Side-chain substitutions in a nanobody directed at a Ruminococcus exonuclease

A protein surface that mixes acidic, amide and hydrophobic side chains poses a chemical problem: a binder must cover the nonpolar groups while compensating the polar ones for the water they lose. The site considered here, formed by helices and adjoining loops of an exonuclease from Ruminococcus, was such a surface. The structures and binding effects described below, however plausible, were all computed rather than measured.

Target sequence: MHMQGNKIVLDLEFTPIRDPDLQAVARSEILEIGAVKLNEQNAVLEEFQTYVKPQYSRVLPRVTVLTGITEETVATAPSYAEAMANFTDWIGSDCRSRFYTWSNSDQNVILNEADLKEQSLHDMFYTHWVDLQRLHQRMYGFTRQMNLTNALGSMQIYFEGTEHGALADARNTAKILKRLSNLQDVRERIQQSHITYNDSQSHGFTMGLVFKKK

Starting nanobody (VHH, 124 residues): EVQLVESGGGVVQPGRSLRLSCAASGFPLGFYSMHWVRQAPGKGLEWIGNINVNGDTEYNPSLKSLVTISRDDSTNTLYLQMNSLRAEDTAIYYCARQPRGATSPNPLAVLRSWGKGTLVTVSS

Structure prediction before any mutation:
Amino acid sequence: MHMQGNKIVLDLEFTPIRDPDLQAVARSEILEIGAVKLNEQNAVLEEFQTYVKPQYSRVLPRVTVLTGITEETVATAPSYAEAMANFTDWIGSDCRSRFYTWSNSDQNVILNEADLKEQSLHDMFYTHWVDLQRLHQRMYGFTRQMNLTNALGSMQIYFEGTEHGALADARNTAKILKRLSNLQDVRERIQQSHITYNDSQSHGFTMGLVFKKK
Amino acid sequence: EVQLVESGGGVVQPGRSLRLSCAASGFPLGFYSMHWVRQAPGKGLEWIGNINVNGDTEYNPSLKSLVTISRDDSTNTLYLQMNSLRAEDTAIYYCARQPRGATSPNPLAVLRSWGKGTLVTVSS
């Protein structure tokens, strides 16, 4: 039978590319990949973390202040090609995985660096990724998107680990994914209850409507 | 590995049509703007046109009525259809990939990955 796809929640840390000629292609190089693999029930199956040695860029002082990553941190790290190969192997190519990030920018960071380096990537990275920041905004009806820390705080979810570490941020993003998935499931079950009139009026749906559970 | 391999070149009589192919590997064509470029003997590079991620095409105005660019995402292949060929269309024809984030008023300035080219000779 076909393998069910896993959920890959990931976060990146990166440093700006300063060379103007290279900036025409990619604006940053990855310094760290952190990811959490979840099953369909949102149970954590496995975690991944790697530093990445930039080819063209230095770790800028403001990046070090924010992330704790130094030139020494990445001096012996795998190259972009090696890190992406290790990440791909960890994800597993024998099942369809779906990617989740706190914003849509992380996919572009990966793909644009691959373009700059003429690096082949597995087709899995060329899929439609889920922007949890936008999903969070839409599900709660906010007019502005929140950063990860504020979103966690507003949901009374405890931030675990050190902020701006890639794996720690991925773990905390996964907590939001679990919360949002549960909210969607509840809404769908309510809407799928037996309704004795036209579903087109469900946009004004209230808990006072009579439902029969399937 | 990112690779582009052109084919379909050869000797063709004036007035005839020819379709060139560019087989891509290591990336999905549909995620990139893809370009055709040619170089006549002793001349510089001449941009022919592109097809973007949405399937919209743009052509060099001097060639617009003579060429059509298309792609088949299922076979990961880019095509150049050329009609009413003339002796001045004799050239090496290249396909090339535009990096996703690259922009420039000069189309040739943004191309990074190139095929080795295929020779088209228009001769009676």
């Amino acid at each position: 039978m076909h393998m069910q796809g896993n959920k890959i929640v990931l976060d990146l840390e990166f440093t700006p590319i300063r060379d103007p000629d290279l900036q025409a292609v990619a604006r940053s190089e990855i310094l760290e990949i952190g990811a959490v693999k979840l099953n369909e029930q949102n149970a954590v199956l496995e975690e991944f973390q790697t530093y990445v040695k930039p080819q063209y860029s230095r770790v800028l002082p403001r990046v070090t202040v924010l992330t704790g990553i130094t030139e020494e941190t990445v001096a012996t790290a795998p190259s972009y090609a090696e890190a992406m190969a290790n990440f791909t192997d960890w994800i597993g190519s024998d099942c369809r995985s779906r990617f989740y990030t706190w914003s849509n920018s992380d996919q572009n960071v990966i793909l644009n660096e691959a373009d700059l380096k003429e690096q082949s990537l597995h087709d899995m990275f060329y899929t439609h990724w889920v922007d949890l920041q936008r999903l969070h905004q839409r599900m709660y009806g906010f007019t502005r998107q929140m950063n990860l820390t504020n979103a966690l705080g507003s949901m009374q979810i405890y931030f675990e680990g050190t902020e701006h570490g890639a794996l720690a941020d991925a773990r905390n993003t996964a907590k939001i994914l679990k919360r949002l998935s549960n909210l969607q499931d509840v809404r769908e079950r309510i809407q799928q209850s037996h309704i004795t009139y036209n579903d087109s009026q469900s946009h004004g749906f209230t808990m006072g409507l009579v439902f029969k559970k399937k | 590995e990112v690779q582009l391999v052109e084919s379909g070149g050869g000797v063709v009589q004036p007035g005839r049509s020819l379709r060139l192919s560019c087989a891509a590997s290591g990336f999905p064509l549909g995620f990139y703007s893809m370009h055709w470029v040619r170089q006549a003997p002793g001349k510089g590079l001449e941009w022919i046109g592109n097809i973007n991620v949405n399937g919209d095409t743009e052509y060099n105005p001097s060639l617009k009525s003579l060429v059509t660019i298309s792609r088949d995402d299922s076979t990961n292949t880019l095509y150049l259809q050329m009609n009413s060929l003339r002796a001045e269309d004799t050239a090496i024809y290249y396909c090339a990939r535009q990096p996703r984030g690259a922009t420039s008023p000069n189309p040739l300035a943004v191309l990074r990955s190139w095929g080795k080219g295929t020779l088209v000779t228009v001769s009676s």

Residues were numbered sequentially along each chain, not by an antibody convention. In the starting model, Pro28, Phe31 and Tyr32 of the binder's CDR1 loop gathered around target Tyr126. Binder Tyr32 also met target Asp115, as did Arg97, Pro99 and Arg100 of CDR3, while binder Val2 and Ser113 contacted target Glu118. Each round compared one substitution with the best design so far, termed the working design.

In round 1, Phe31→Trp was introduced into CDR1, and the predicted verdict for binding was improvement. Phenylalanine had rested against target Tyr126 alone, whereas tryptophan kept that contact and extended to target Leu111 and Thr127. The larger indole ring probably covered more of this partly nonpolar patch. The substitution was carried forward.

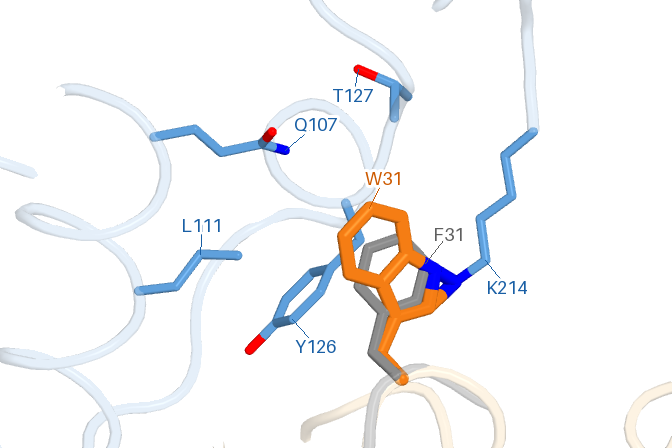
Phe31→Trp, with the old side chain in gray, the new one in orange, and target residues including Leu111, Tyr126 and Thr127 in blue. Dashes in these pictures mark polar contacts in a single prediction; some don't hold up in repeat predictions, and the text doesn't count them.

When Gly101→Leu was introduced into CDR3 in round 2, the prediction was tighter binding. Glycine had only grazed target Ala24, Val25 and Asn112. Leucine lay against target Val25, Ala26 and Arg27, and the neighboring binder Arg100 gained a hydrogen bond to target Asn112. A branched hydrocarbon side chain apparently buried surface that glycine had left uncovered. Leu101 joined the working design.

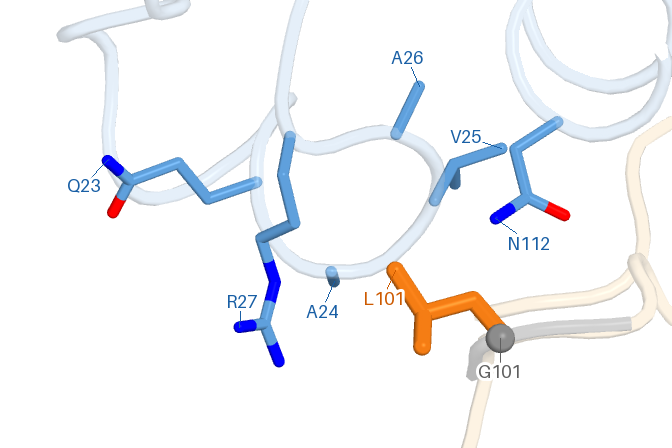
Gly101→Leu, shown with target residues Gln23 to Arg27 and Asn112.

In the modelled complex of round 3, the Gly30→Tyr variant bound about as favorably as the working design. Neither residue made a persistent target contact from this CDR1 position. Although it adjoined binder Trp31, the added aromatic ring seemed to find no partner, and Gly30 was retained.

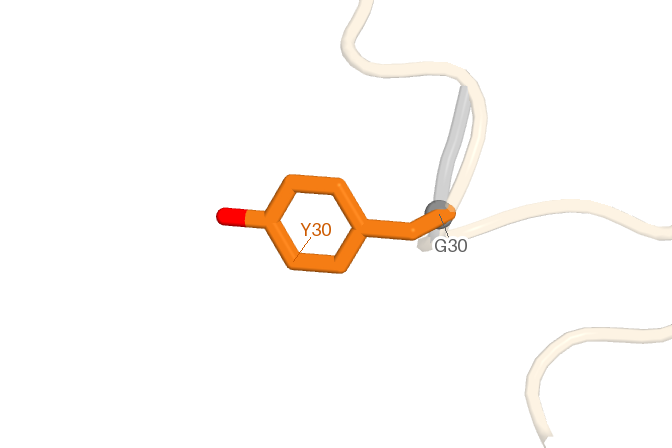
Gly30→Tyr, with no target residue near enough to be drawn.

Round 4 set the CDR1 variant Pro28→Val against the working design, and its computed binding was essentially indistinguishable. Valine preserved proline's contact with target Tyr126 and added one with target Asp123, while binder Phe27 also settled against Tyr126. These additions brought no evident benefit, suggesting that either compact nonpolar side chain sufficed. Pro28 stayed.

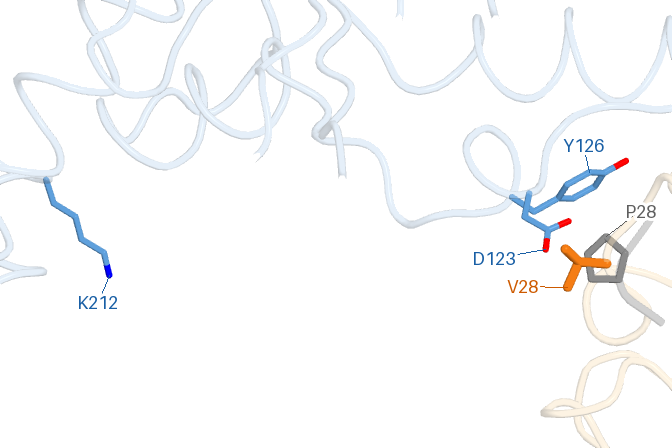
Pro28→Val beside target Asp123, Tyr126 and Lys212.

Compared with the working design, the binder carrying Ser113→Arg in round 5 showed a loss of predicted affinity. The CDR3 serine had formed a hydrogen bond with target Glu118. Arginine lay along that glutamate and formed a salt bridge with it, but the salt bridge between binder Arg97 and target Asp115 disappeared. The longer side chain may have disturbed its surroundings, so that the new ion pair came at the cost of a more useful one. Ser113 was kept.

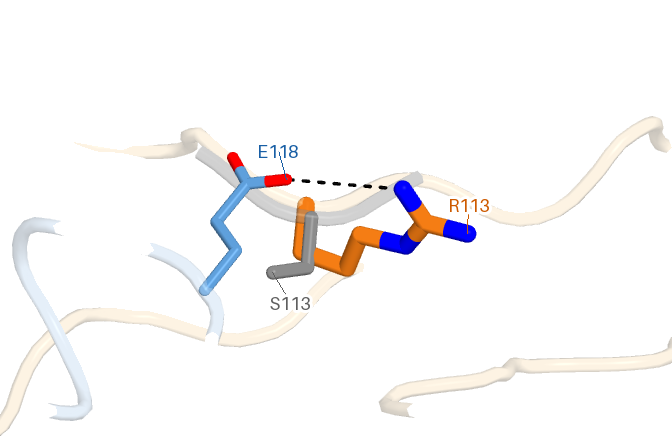
Ser113→Arg beside target Glu118.

In round 6, Arg97→Gly, at the base of CDR3, appeared to hurt predicted binding severely. The substitution removed the positively charged group that had paired with target Asp115, and the variant could not be placed reliably on the target, so its contacts were unknown. Loss of the salt bridge was a likely cause, although glycine might also have loosened the loop. The variant was discarded.

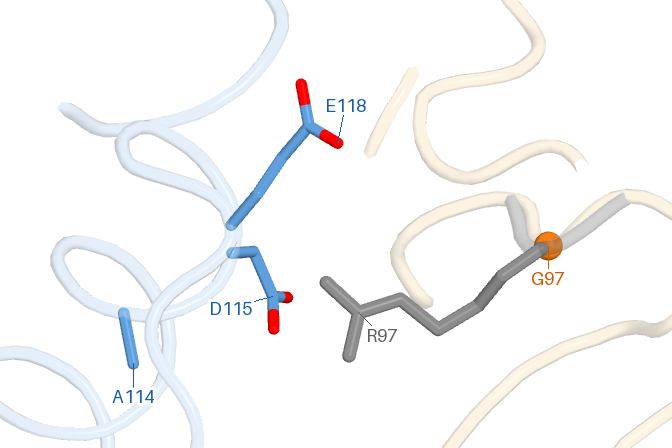
Arg97→Gly, laid onto the earlier design's pose, with target Ala114, Asp115 and Glu118.

With Arg100→Ser introduced into CDR3 in round 7, the computed verdict was a large impairment of binding. Arginine had donated hydrogen bonds to target Asn108 and Asn112 and leaned on target Leu111. Serine kept the backbone hydrogen bond to target Asp115 and added another to the same residue, but lost the other contacts. A short hydroxyl side chain presumably could not match arginine's reach along the helix. Arg100 remained.

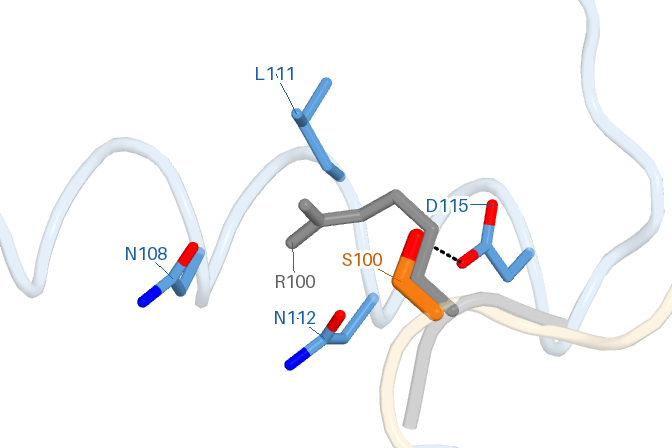
Arg100→Ser with target Asn108, Leu111, Asn112 and Asp115.

Introducing Trp31→Met into CDR1 in round 8 gave looser predicted binding. Methionine still touched target Tyr126 but no longer engaged target Leu111 or Thr127, much like the original phenylalanine. Taken together, the residues tried here suggested that hydrophobicity alone was not enough and that the breadth of the indole mattered. Trp31 was retained.

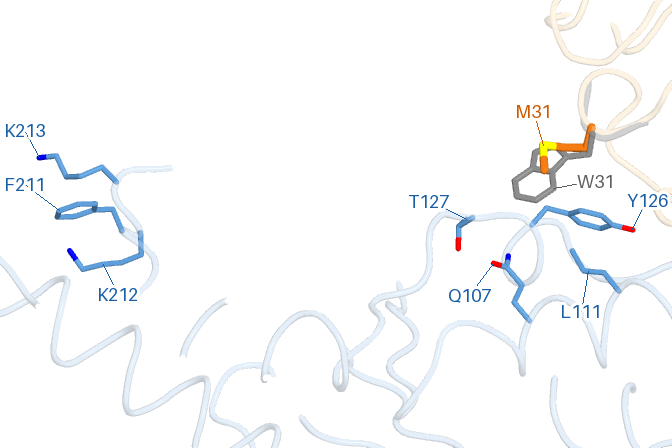
Trp31→Met among target residues including Gln107, Leu111, Tyr126 and Thr127.

As modelled in round 9, the Val53→Leu variant bound the target about as well as the working design did. This CDR2 position had no lasting contact with the target before or after the change, so the extra methylene group probably had nothing to bury. The working design kept Val53.

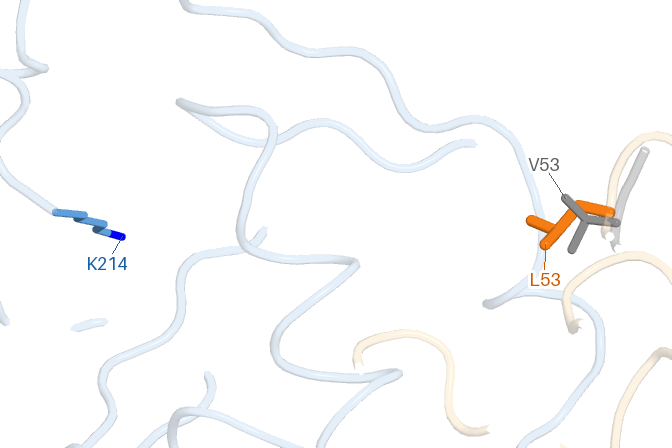
Val53→Leu, shown with target Lys214.

The CDR1 variant Pro28→Ser was set against the working design in round 10, and its predicted binding proved inferior. Serine gave up proline's packing against target Tyr126 and only brushed target Asp123. Because valine had been tolerated here, the loss more likely reflected missing nonpolar contact with the tyrosine ring than a need for proline's rigidity. The substitution was not adopted.

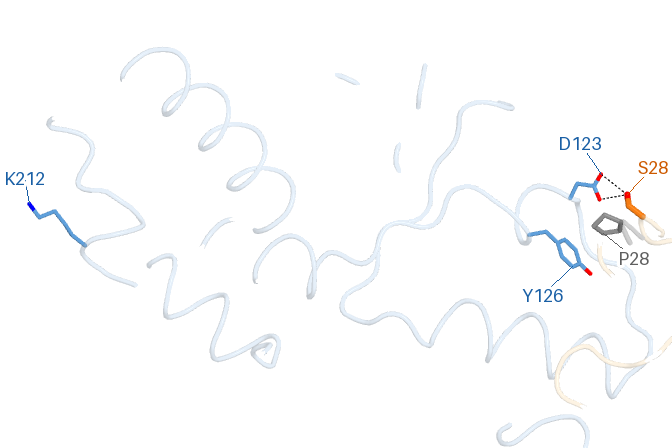
Pro28→Ser beside target Asp123, Tyr126 and Lys212.

Relative to the working design, the binder carrying Arg97→Thr in round 11 showed a large loss of computed affinity. Threonine, short and uncharged, could not reproduce the salt bridge to target Asp115, and again no dependable arrangement of the complex emerged. Since threonine lacks glycine's backbone freedom, the missing arginine side chain explained both results better than loop flexibility did. Arg97 stayed in place.

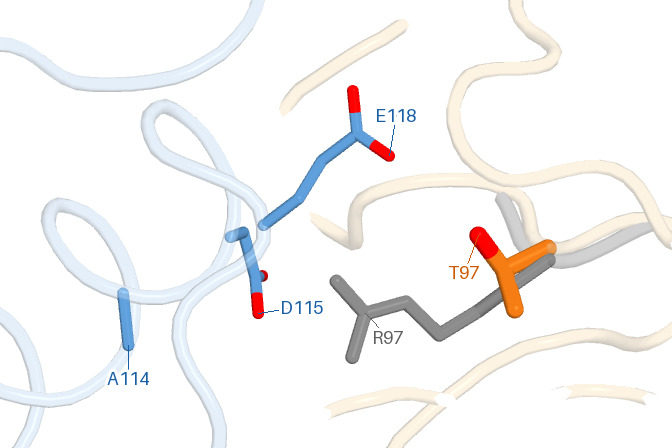
Arg97→Thr, laid onto the earlier design's pose, with target Ala114, Asp115 and Glu118.

In round 12, Ser113→Ile in CDR3 seemed to weaken modelled binding. Isoleucine pressed against target Glu118 but could not supply serine's hydrogen bond, offering hydrocarbon to a charged residue instead. Alongside the arginine result, this suggested that the position suited a small polar side chain better than a bulky one, whether charged or nonpolar. Serine was again retained.

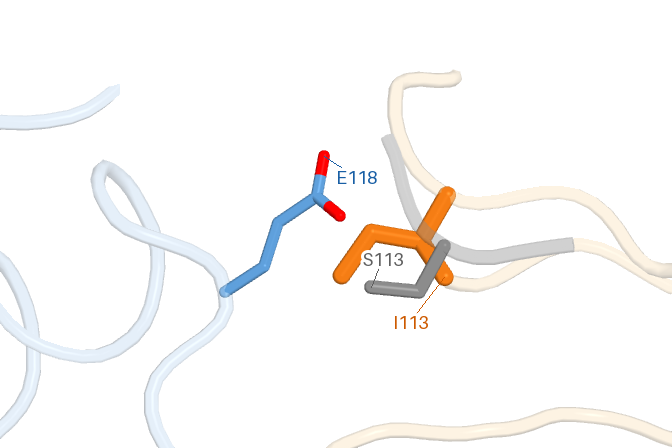
Ser113→Ile beside target Glu118.

When Arg112→Leu was introduced into CDR3 in round 13, the predicted verdict was improved binding. Arginine had bonded to the backbone of target Leu116 in the starting model, but in the working design it made only glancing contact with target Val25 and Glu118. Leucine fitted against target Leu116 and Glu118, and binder Val2, in the framework, gained a main-chain hydrogen bond with the Glu118 backbone. The shorter nonpolar side chain may have let this edge of the binder seat more closely. Leu112 was carried forward.

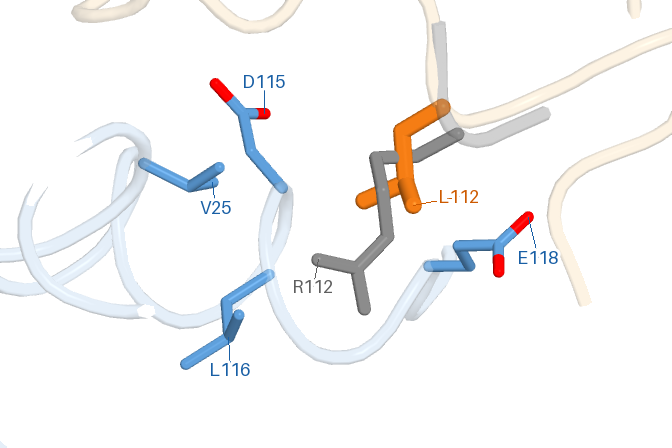
Arg112→Leu with target Val25, Asp115, Leu116 and Glu118.

On introducing the CDR3 reversion Leu101→Gly in round 14, the expected result was looser binding. Packing against target Val25, Ala26 and Arg27 gave way to the faint contacts glycine had made earlier. Elsewhere, the main-chain hydrogen bonds from binder Val2 to target Glu118 and from binder Gly26 to target Leu121 were lost, as was the contact of binder Leu112 with Glu118. Leu101 thus appeared to steady the interface beyond its own patch, and it was kept.

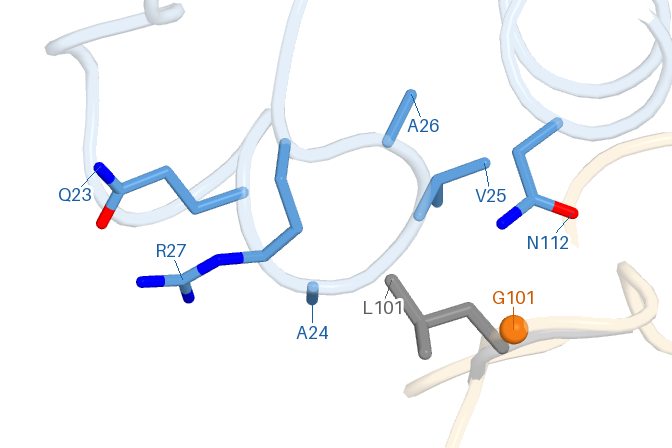
Leu101→Gly, shown with target residues Gln23 to Arg27 and Asn112.

In the computed complex of round 15, the CDR1 variant Tyr32→His bound less favorably than the working design. Tyrosine had both packed against and hydrogen-bonded to target Asp115 and Tyr126. Histidine scarcely reached Asp115, and the main-chain bond between binder Val2 and target Glu118 was also lost. The smaller imidazole was probably too short to span the target residues that the phenol had linked. Tyr32 remained.

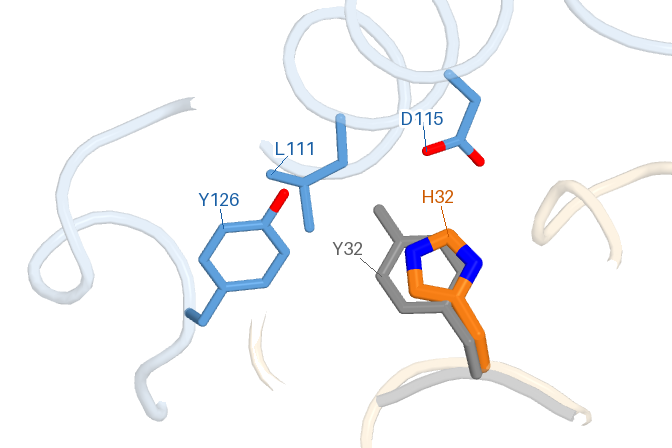
Tyr32→His with target Leu111, Asp115 and Tyr126.

Round 16 set the Arg97→Ser variant against the working design, and its predicted binding was far inferior. Serine held no stable target contact, and backbone hydrogen bonds from binder Glu1, Val2 and Gly26 to target Ser120, Glu118 and Leu121, respectively, disappeared. New contacts arose from binder Gly26 to target Ser120, binder Trp31 to target Gln107, and binder Leu112 to target Val25, but did not compensate. The binder seemed to shift once the salt bridge to target Asp115 was gone. Arg97 was retained.

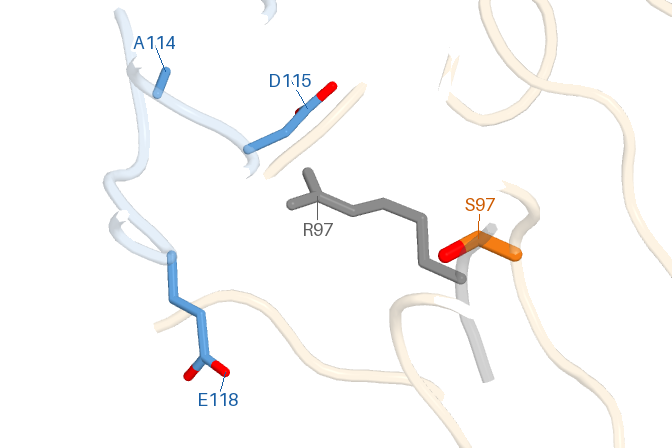
Arg97→Ser with target Ala114, Asp115 and Glu118.

The best design overall combined Phe31→Trp, Gly101→Leu and Arg112→Leu. It was predicted to bind far better than the starting nanobody, and its interface was modelled with confidence.

Final sequence: EVQLVESGGGVVQPGRSLRLSCAASGFPLGWYSMHWVRQAPGKGLEWIGNINVNGDTEYNPSLKSLVTISRDDSTNTLYLQMNSLRAEDTAIYYCARQPRLATSPNPLAVLLSWGKGTLVTVSS

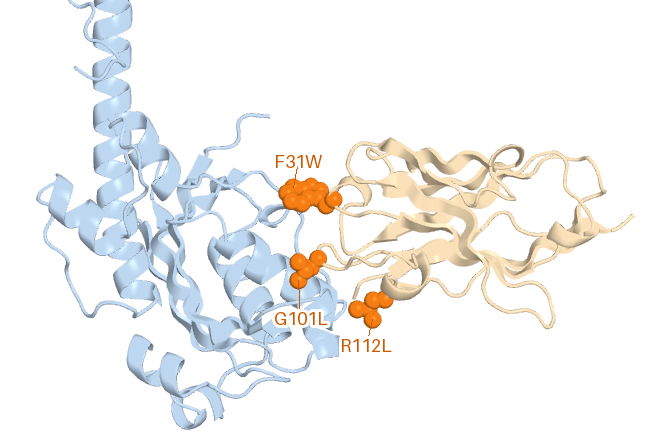
The whole final complex, with the target in pale blue, the binder in pale orange, and side chains that differ from the start as orange spheres.

The predictions favored a binder with a polar core centered on target Asp115. Binder Arg97 supplied the salt bridge to that residue, and binder Arg100 reached along the helix to target Asn108, Leu111 and Asn112; replacing either with a small uncharged residue caused the largest predicted losses. Binder position 32 was better served by tyrosine, which linked target Asp115 and Tyr126, than by histidine, and position 113 favored a small hydrogen-bonding side chain facing target Glu118.

Around that core, the predictions favored nonpolar coverage: a broad aromatic ring at binder position 31 over target Leu111, Tyr126 and Thr127, proline or valine at 28 against target Tyr126, leucine at 101 against target Val25 to Arg27, and leucine at 112 against target Leu116. They offered no reward for the larger side chains tried at binder positions 30 and 53, which lacked lasting target contacts. They argued against shortening either core arginine, shrinking the side chains at 31, 32 or 101, placing serine at 28, and adding bulk at 113, even where that bulk brought a complementary charge.